The target is a BrnT family toxin from Mycobacteriaceae, or possibly one domain of it. The site spans a helix with charged and histidine side chains, strands bearing hydrophobic residues, and a loop rich in serine and lysine.

Target sequence: MAMIWDTDRDEHLARHGVTIAQAEEALADPDRVVFIPDYKSKSGRSIRTIGFSSSFGDVLAVFTVQFEGDVYGLTAFRADKRDRGHYIEGGY

The starting binder is a nanobody of 120 residues: DVQLVESGGGLVQAGGSLRLSCAASGFIPNVIIEYWGRQAPGKGREWVSDIIVFIGGTYYASSVKGRFTISRDNAKNTLYLQMNNLKPEDTALYYCVKTALAGGRFQKVWGQGTQVTVSS

Structure prediction before any mutation:
Amino acid sequence: MAMIWDTDRDEHLARHGVTIAQAEEALADPDRVVFIPDYKSKSGRSIRTIGFSSSFGDVLAVFTVQFEGDVYGLTAFRADKRDRGHYIEGGY
Amino acid sequence: DVQLVESGGGLVQAGGSLRLSCAASGFIPNVIIEYWGRQAPGKGREWVSDIIVFIGGTYYASSVKGRFTISRDNAKNTLYLQMNNLKPEDTALYYCVKTALAGGRFQKVWGQGTQVTVSS
Repeated sequence: MAMIWDTDRDEHLARHGVTIAQAEEALADPDRVVFIPDYKSKSGRSIRTIGFSSSFGDVLAVFTVQFEGDVYGLTAFRADKRDRGHYIEGGY
Repeated sequence: DVQLVESGGGLVQAGGSLRLSCAASGFIPNVIIEYWGRQAPGKGREWVSDIIVFIGGTYYASSVKGRFTISRDNAKNTLYLQMNNLKPEDTALYYCVKTALAGGRFQKVWGQGTQVTVSS
């Protein structure tokens, strides 16, 4: 499934040290943990995926939304302690 | 056809403050991101700050972090940028953008901008 990213998000993601390719690696991680909806979602519509990106070398939190059959990327950044804990525990 | 109108720009001395406003003329469905950019004379556009509405996060360029605060008044459908401790390098045309979901792509609505001039 192709992910739709805003070109302005490249600049935003780069500030977190994350590329679109790295975010997509985390989304494709078979051991990813997904919150639908994201437990911090203001809209009730955003999705938080916690997954490992091999080219980034660490676990990322990636935020997406589904709309009319498409998936849109919102942002991504290095997983914090809470989300890293979810990733470790979600393996079980 | 919805328009964004910025206001609150002007001439201010270094160290001063301004509050910019961005008002929409109508409803834009499925807005997910609202942001401020700026463009200094003879330079490219620079991202300043955004709100990712669907997750509630606010983010800032390193050059303005700690000095600028982005906020939103949902009742007035108005985006704000509070700019404190202004510096001459903040001189630019400031514009707002709203990004919405539009079936297979992002739709952007742009403001015309409001001039901020910071004198030393």

Numbering is sequential along each chain and follows no antibody scheme. All structures and binding outcomes here are computed predictions, not measured results. Each variant makes one or more swaps in the parent, the best binder so far.

The first variant is N30→I + T99→N. In CDR1, N30 rests against target F67, while T99 in CDR3 only grazes target D6. The pair is disfavored by the calculation. The model cannot place this binder reliably, so there are no new contacts to show which swap is responsible.

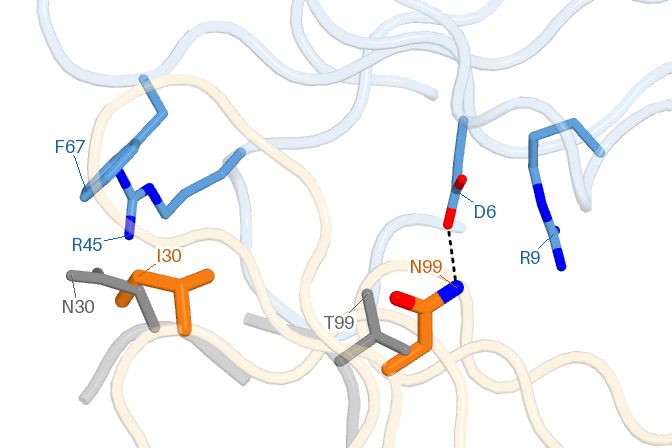
N30→I + T99→N near target D6, R9, R45 and F67, with old side chains in gray, new ones in orange and target residues in blue. These views use one predicted model apiece and draw its polar contacts as dashes; the text goes by what most predictions agree on, which may be fewer bonds.

In I33→Q + I55→F + G104→L, every CDR changes. Binder I33 lies against target R9 and I55 against target F63, while the G104 backbone hydrogen-bonds to target D70 and Y72. Computed binding goes down, and no dependable complex forms. Added bulk or the loss of glycine's flexibility could contribute, but the effects cannot be separated.

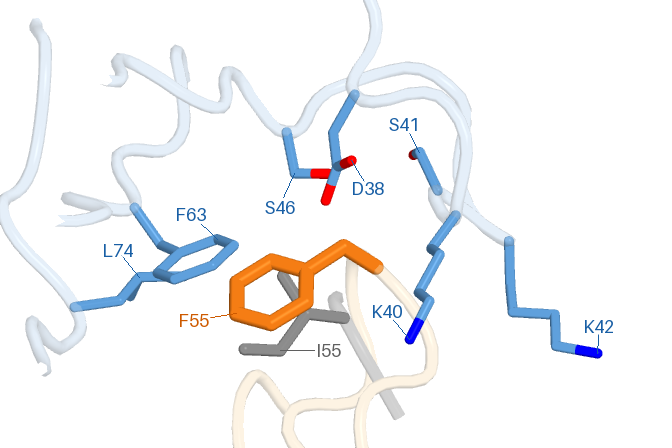
I55→F with target D38, K40, S41 and F63 among the surrounding residues.

D50→S + F54→W alters CDR2. D50 forms a salt bridge with target R9 and a hydrogen bond to target H12. F54 meets target S43, R45 and V65, and its backbone bonds to the target's S41–S43 loop. This variant is a poorer predicted binder, with an uncertain placement. Serine cannot keep the salt bridge, and tryptophan may be too large beside the loop.

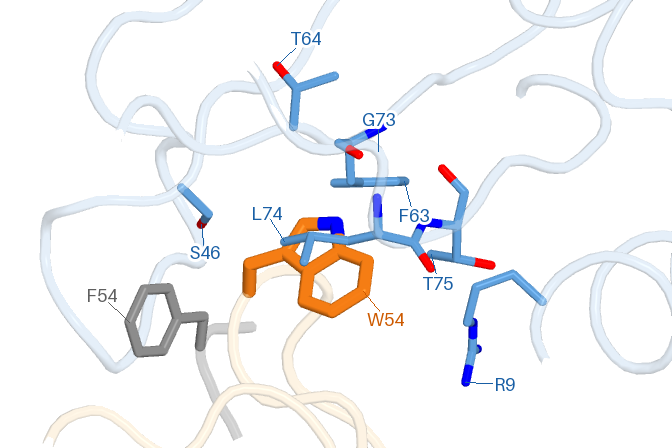
F54→W laid onto the parent's pose, near target S46, F63, L74 and T75.

Y35→W + R105→K changes two peripheral residues: Y35 brushes target D8, and R105 brushes target I4 and Y72. Computed binding is about unchanged, and the parent stays. The new side chains touch the same residues just as lightly, which may explain the tolerance, although backbone hydrogen bonds from binder F54 to target S43 and binder G103 to target Y72 are lost.

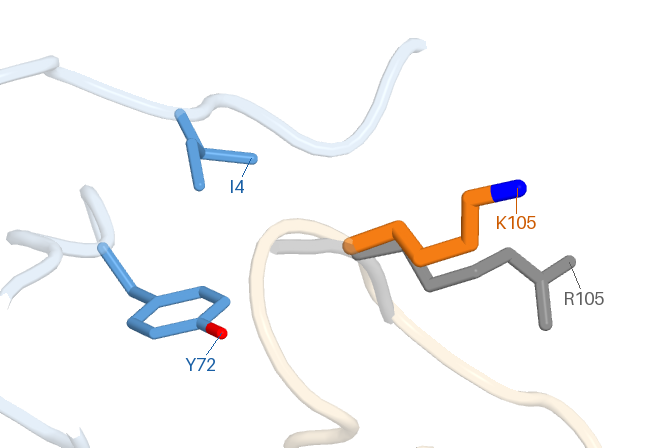
R105→K beside target I4 and Y72.

The single swap T99→E puts an acid where threonine skims target D6. By the model, the variant is less likely to bind, and its position on the target is unresolved. Repulsion from target D6 and D8 may outweigh attraction to target R9 in this parent's arrangement.

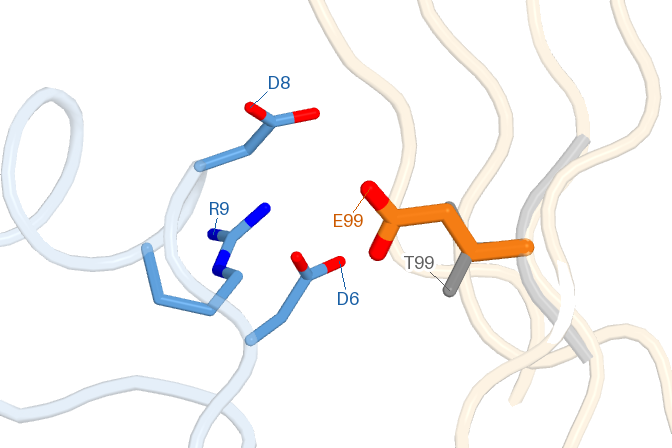
T99→E laid onto the parent's pose, with target D6, D8 and R9.

N30→I + I32→F + Y59→T replaces three packing residues. N30 touches target F67, I32 touches target L74, and Y59 lies against target H12 and H16. The calculation disfavors the combination and yields no trustworthy geometry. Threonine probably cannot cover the histidines as a tyrosine ring does, though either other swap could matter.

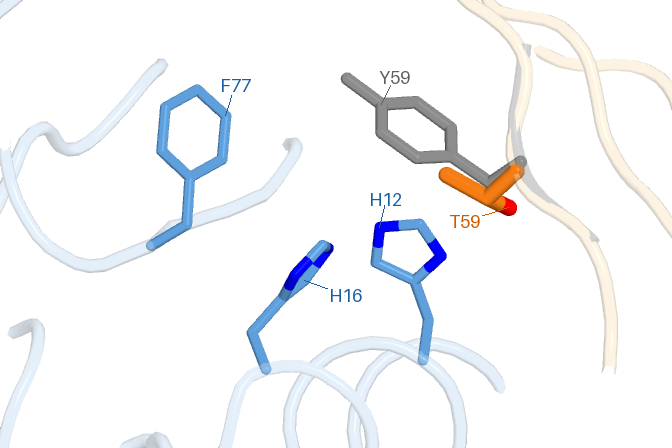
Y59→T laid onto the parent's pose, with target H12, H16 and F77.

I52→L + Y59→T + G104→F removes the same tyrosine from the histidines. It also changes I52, which contacts target L74 and T75, and G104, whose backbone bonds to target D70 and Y72. Computed binding falls, with no reliable arrangement to inspect. Both variants containing Y59→T fare poorly, which casts suspicion on that swap without isolating it.

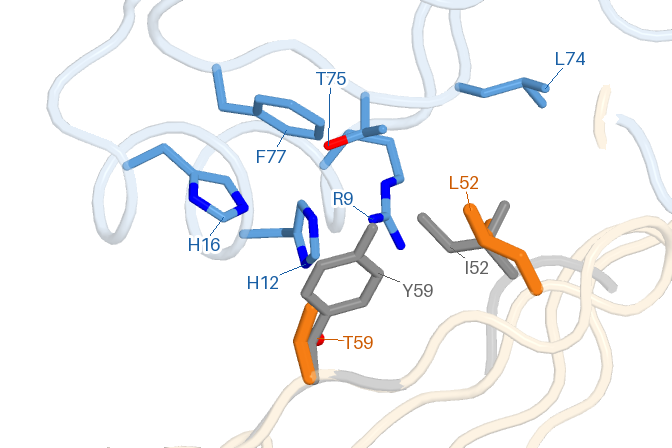
I52→L + Y59→T laid onto the parent's pose, near target H12, H16, L74 and T75.

V53→E + G56→W + A102→W enlarges residues at the margins. V53 and G56 graze target K42, and A102 grazes target F67 and Y72. The result is a poorer predicted binder that the model cannot dock with confidence. The tryptophans may crowd the interface, since a light contact need not mean spare room.

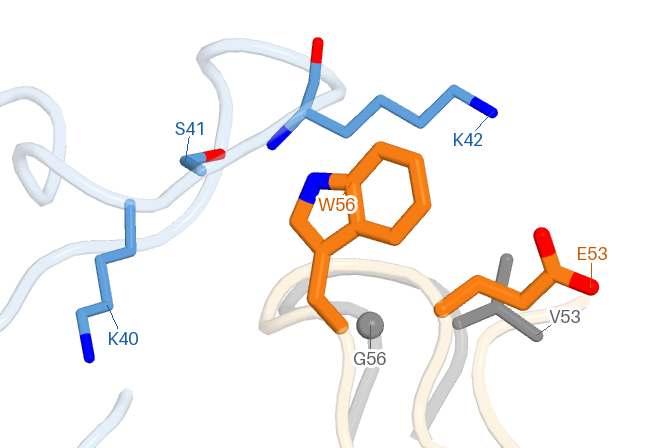
G56→W + V53→E beside target K40, S41 and K42.

F54→D + G57→E adds two acids to CDR2. F54 leans on target S43, R45 and V65, whereas G57 has no steady partner. Computed binding goes up sharply, and this variant becomes the parent.

D54 hydrogen-bonds to the side chains of target S41, S43 and S46 and to the backbone of target K42, S43 and S46. E57 forms a salt bridge with target K40. Binder I55 gains packing against target D38 and K40, and binder Y59 against target F77, while binder G103 loses its bond to target Y72. A compact carboxylate plausibly suits a loop full of hydroxyl and amide donors, and glutamate complements the nearby positive charge. How the gain divides between them is unknown.

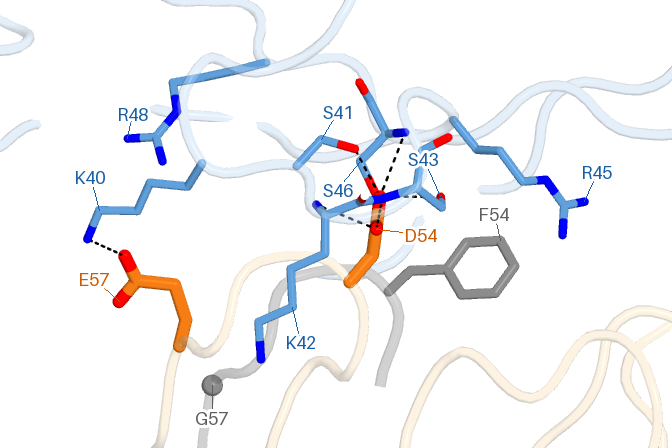
F54→D + G57→E with target K40, S41, K42, S43, S46 and R48.

Y35→F + D50→I + F106→W is built on this parent. Y35 has no stable contact, D50 pairs with target R9 and bonds to target H12, and F106 lies against target I4, W5, D6 and Y72. The modelled interface deteriorates greatly. F35 remains unengaged, and I50 merely packs against target H12. W106 bonds to the backbone of target I4 and touches target D6, Y72 and L74. Losing the polar partnerships of D50 is a plausible cause, although the larger ring at 106 may share the blame.

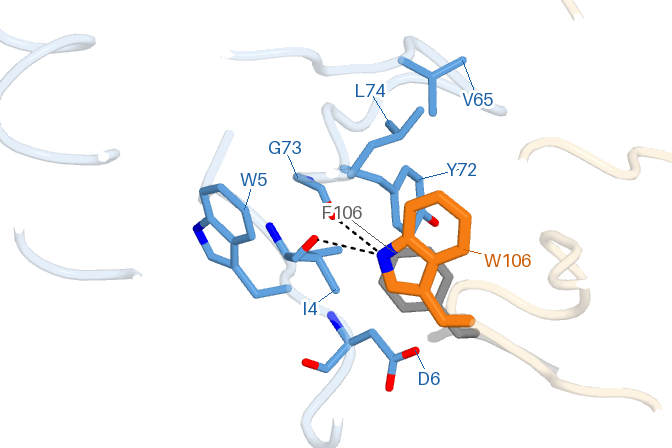
F106→W among target I4, W5, D6, Y72 and L74.

In I32→K + K108→H, the outgoing isoleucine touches target L74, and the outgoing lysine forms salt bridges with target D6 and D8. The calculation favors the pair, and both swaps are carried forward. K32 still meets target L74, presumably through its hydrocarbon stem, and H108 hydrogen-bonds to the same aspartates.

Binder I33 now reaches target L74, binder I52 reaches target F63, and binder D50 bonds to target H16. Some contacts lapse, including binder Y59 with target F77 and binder L101 with target V65. The benefit may come from this broader resettling.

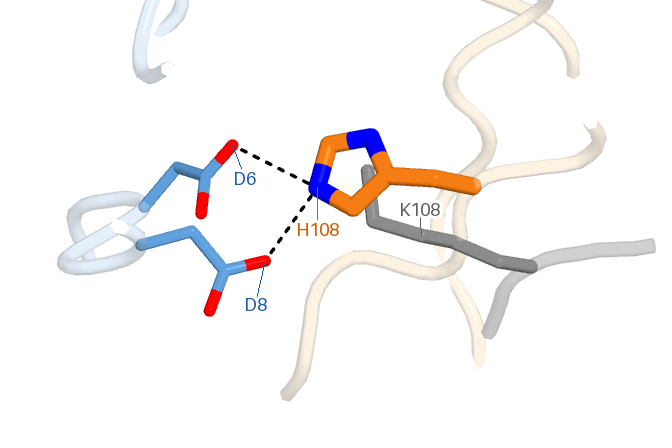
K108→H beside target D6 and D8.

G103→H + R105→S + H108→K reworks CDR3. G103 lightly touches target E68 and Y72, R105 skims target Y72, and H108 bonds to target D6 and D8. This variant is less likely to bind, by the model. H103 gains a hydrogen bond to target E68, S105 stays peripheral, and K108 pairs with target D6. However, the contacts just gained by binder I33, D50 and I52 disappear. That reversal hints that histidine at 108 supports them, though neither comparison changes it alone.

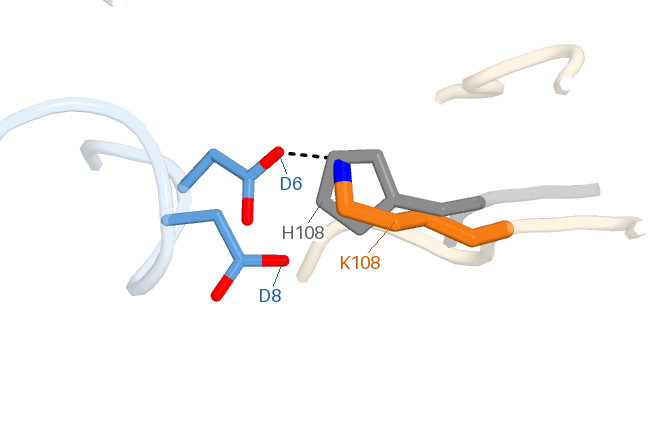
H108→K beside target D6 and D8.

D54→W replaces only the aspartate that bonds to target S41, S43 and S46 and the loop backbone. Computed binding drops steeply, leaving no credible placement. A bulky indole cannot accept hydrogen bonds as a carboxylate does, so the swap probably dismantles that network.

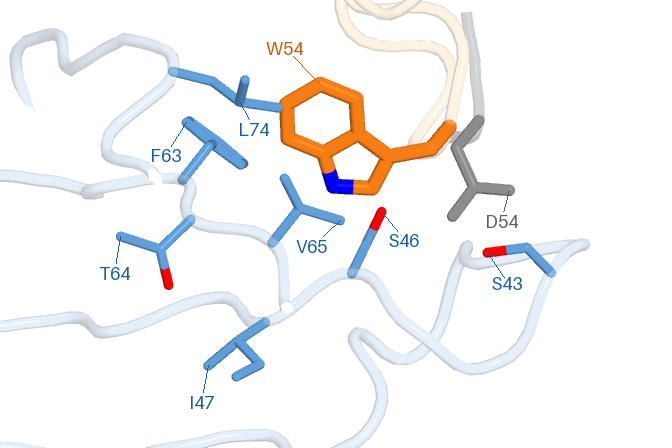
D54→W laid onto the parent's pose, near target S43, S46, F63 and V65.

I52→T + H108→F changes an isoleucine resting on target F63 and T75 and the histidine bonded to target D6 and D8. The calculation strongly disfavors it and settles on no clear complex. Threonine offers less hydrophobic surface, and the phenyl ring lacks histidine's polar nitrogens, so both patches may suffer.

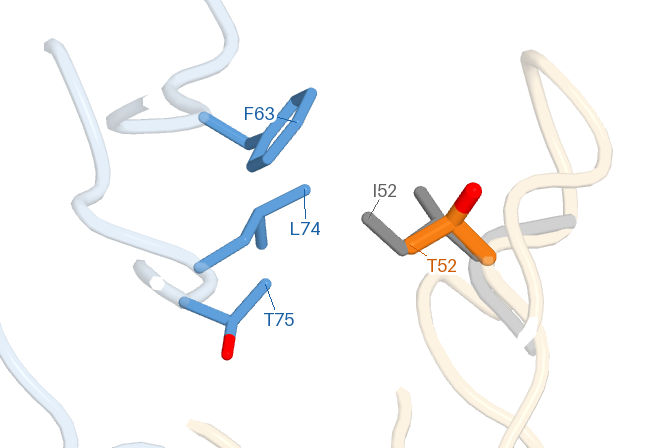
I52→T laid onto the parent's pose, with target F63, L74 and T75.

Next comes I55→T + T99→E + A100→P. I55 contacts target D38, K40, S41 and F63, while T99 and A100 have no lasting partners. The modelled interface improves, and the variant becomes the parent.

T55 keeps contact with target D38 and K40, polar neighbors that may suit its hydroxyl. E99 forms a salt bridge with target R9 despite lying near the like charge of target D8. P100 has no steady contact but may stiffen CDR3, where G104 loses its bond to target Y72 and F106 leaves target I4 and W5. T99→E alone is disfavored in the starting design, so either its new surroundings accommodate it or the companion swaps outweigh its cost.

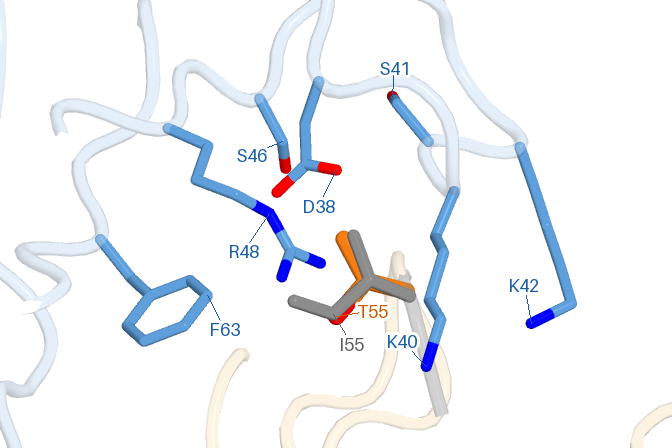
I55→T with target D38, K40, S41 and F63 among its neighbors.

I52→T now appears alone, again replacing the side chain that sits on target F63 and T75. It gives a much poorer predicted binder. T52 holds no steady contact and the binder shifts, separating its N30 from target F67, its W47 from target H16, and its D50 from packing with target H12. The isoleucine seems to seat the whole binder against the strands.

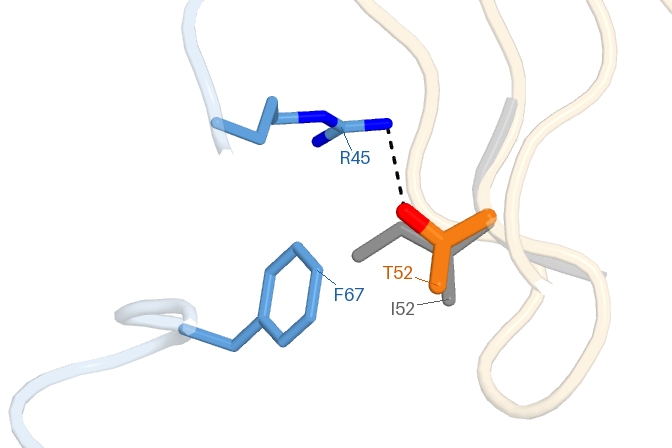
I52→T with the old binder laid onto the new pose, showing target R45 and F67.

D54→H puts a polar ring in place of the aspartate bonded to target S41, S43 and S46. By the model, binding becomes far less likely, and no convincing orientation emerges. Polarity alone appears insufficient: the loop probably needs aspartate's small size, its charge, or both.

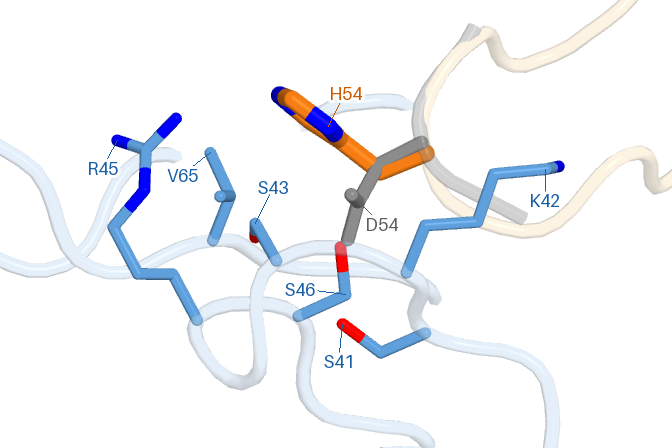
D54→H laid onto the parent's pose, near target S41, K42, S43 and S46.

D54→H + H108→Y combines that swap at the serine loop with a change to H108, which now touches and hydrogen-bonds to target D8. Computed binding goes far down, without an interpretable complex. D54→H is enough for a large loss by itself, so little can be inferred about the tyrosine except that it does not compensate.

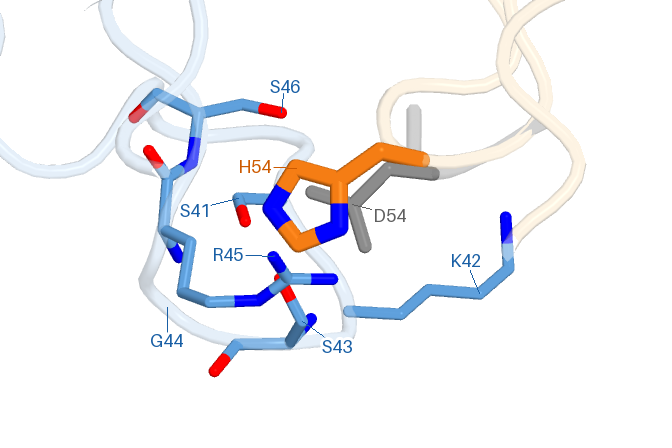
D54→H from the paired swap, laid onto the parent's pose beside target S41 through S46.

A102→I enlarges a CDR3 residue whose backbone hydrogen-bonds to target D6 in this parent. The variant is a better predicted binder and is kept. I102 itself has no steady target contact. Around target H12, binder Y35 and E99 gain packing and E99 adds a hydrogen bond, while binder I33 and D50 lose their packing. Direct contacts do not explain the gain; the branched side chain may act by reshaping CDR3.

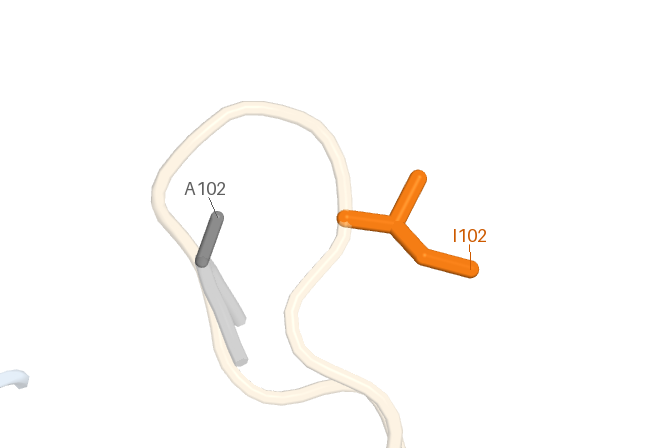
A102→I with the old binder laid onto the new pose and no target residue close enough to draw.

This variant is the best overall and a far better predicted binder than the start, with a confidently modelled interface. It carries I32→K + F54→D + I55→T + G57→E + T99→E + A100→P + A102→I + K108→H.

Final sequence: DVQLVESGGGLVQAGGSLRLSCAASGFIPNVKIEYWGRQAPGKGREWVSDIIVDTGETYYASSVKGRFTISRDNAKNTLYLQMNNLKPEDTALYYCVKEPLIGGRFQHVWGQGTQVTVSS

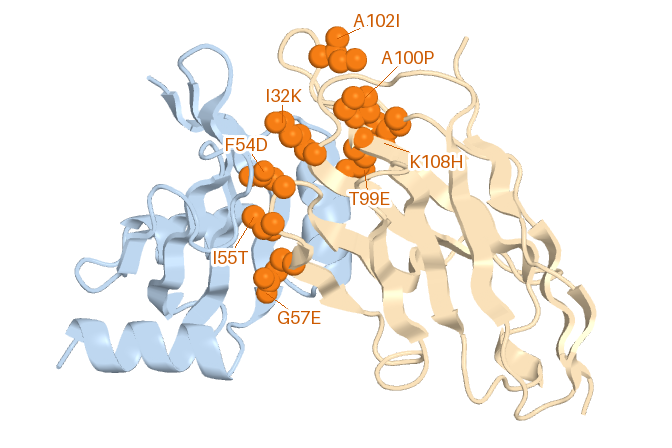
The whole final complex, with the target in pale blue, the binder in pale orange and side chains that differ from the start as orange spheres.

Against this target, the predictions most clearly favor two CDR2 features, each tested by single swaps. One is aspartate at 54, accepting hydrogen bonds from the target's serine loop. The other is hydrophobic isoleucine at 52, against target F63 and T75. With less direct support, they favor glutamate at 57, which in the final model pairs with target K40 and R48 despite nearby target D80 and D83.

Along the target helix, the favored design combines aromatic packing from Y35, W47 and Y59 with acids: D50 bonds to target H16, and E99 to target R9 and H12. Binder H108 offers a hydrogen bond to target D8, and binder R105 a salt bridge to target D6. Binder K32, I33, L101 and F106 supply nonpolar surface over target V65, F67, Y72 and L74. Isoleucine is preferred to alanine at 102, apparently for an indirect reason.

The predictions argue against tryptophan or histidine at 54 and threonine at 52. More tentatively, because these swaps come in groups, they discourage removing the acid at 50, trimming the ring at 59, or placing bulk at 104. An acid at 99 is favored only in company with other swaps, so it should be judged together with the loop that carries it.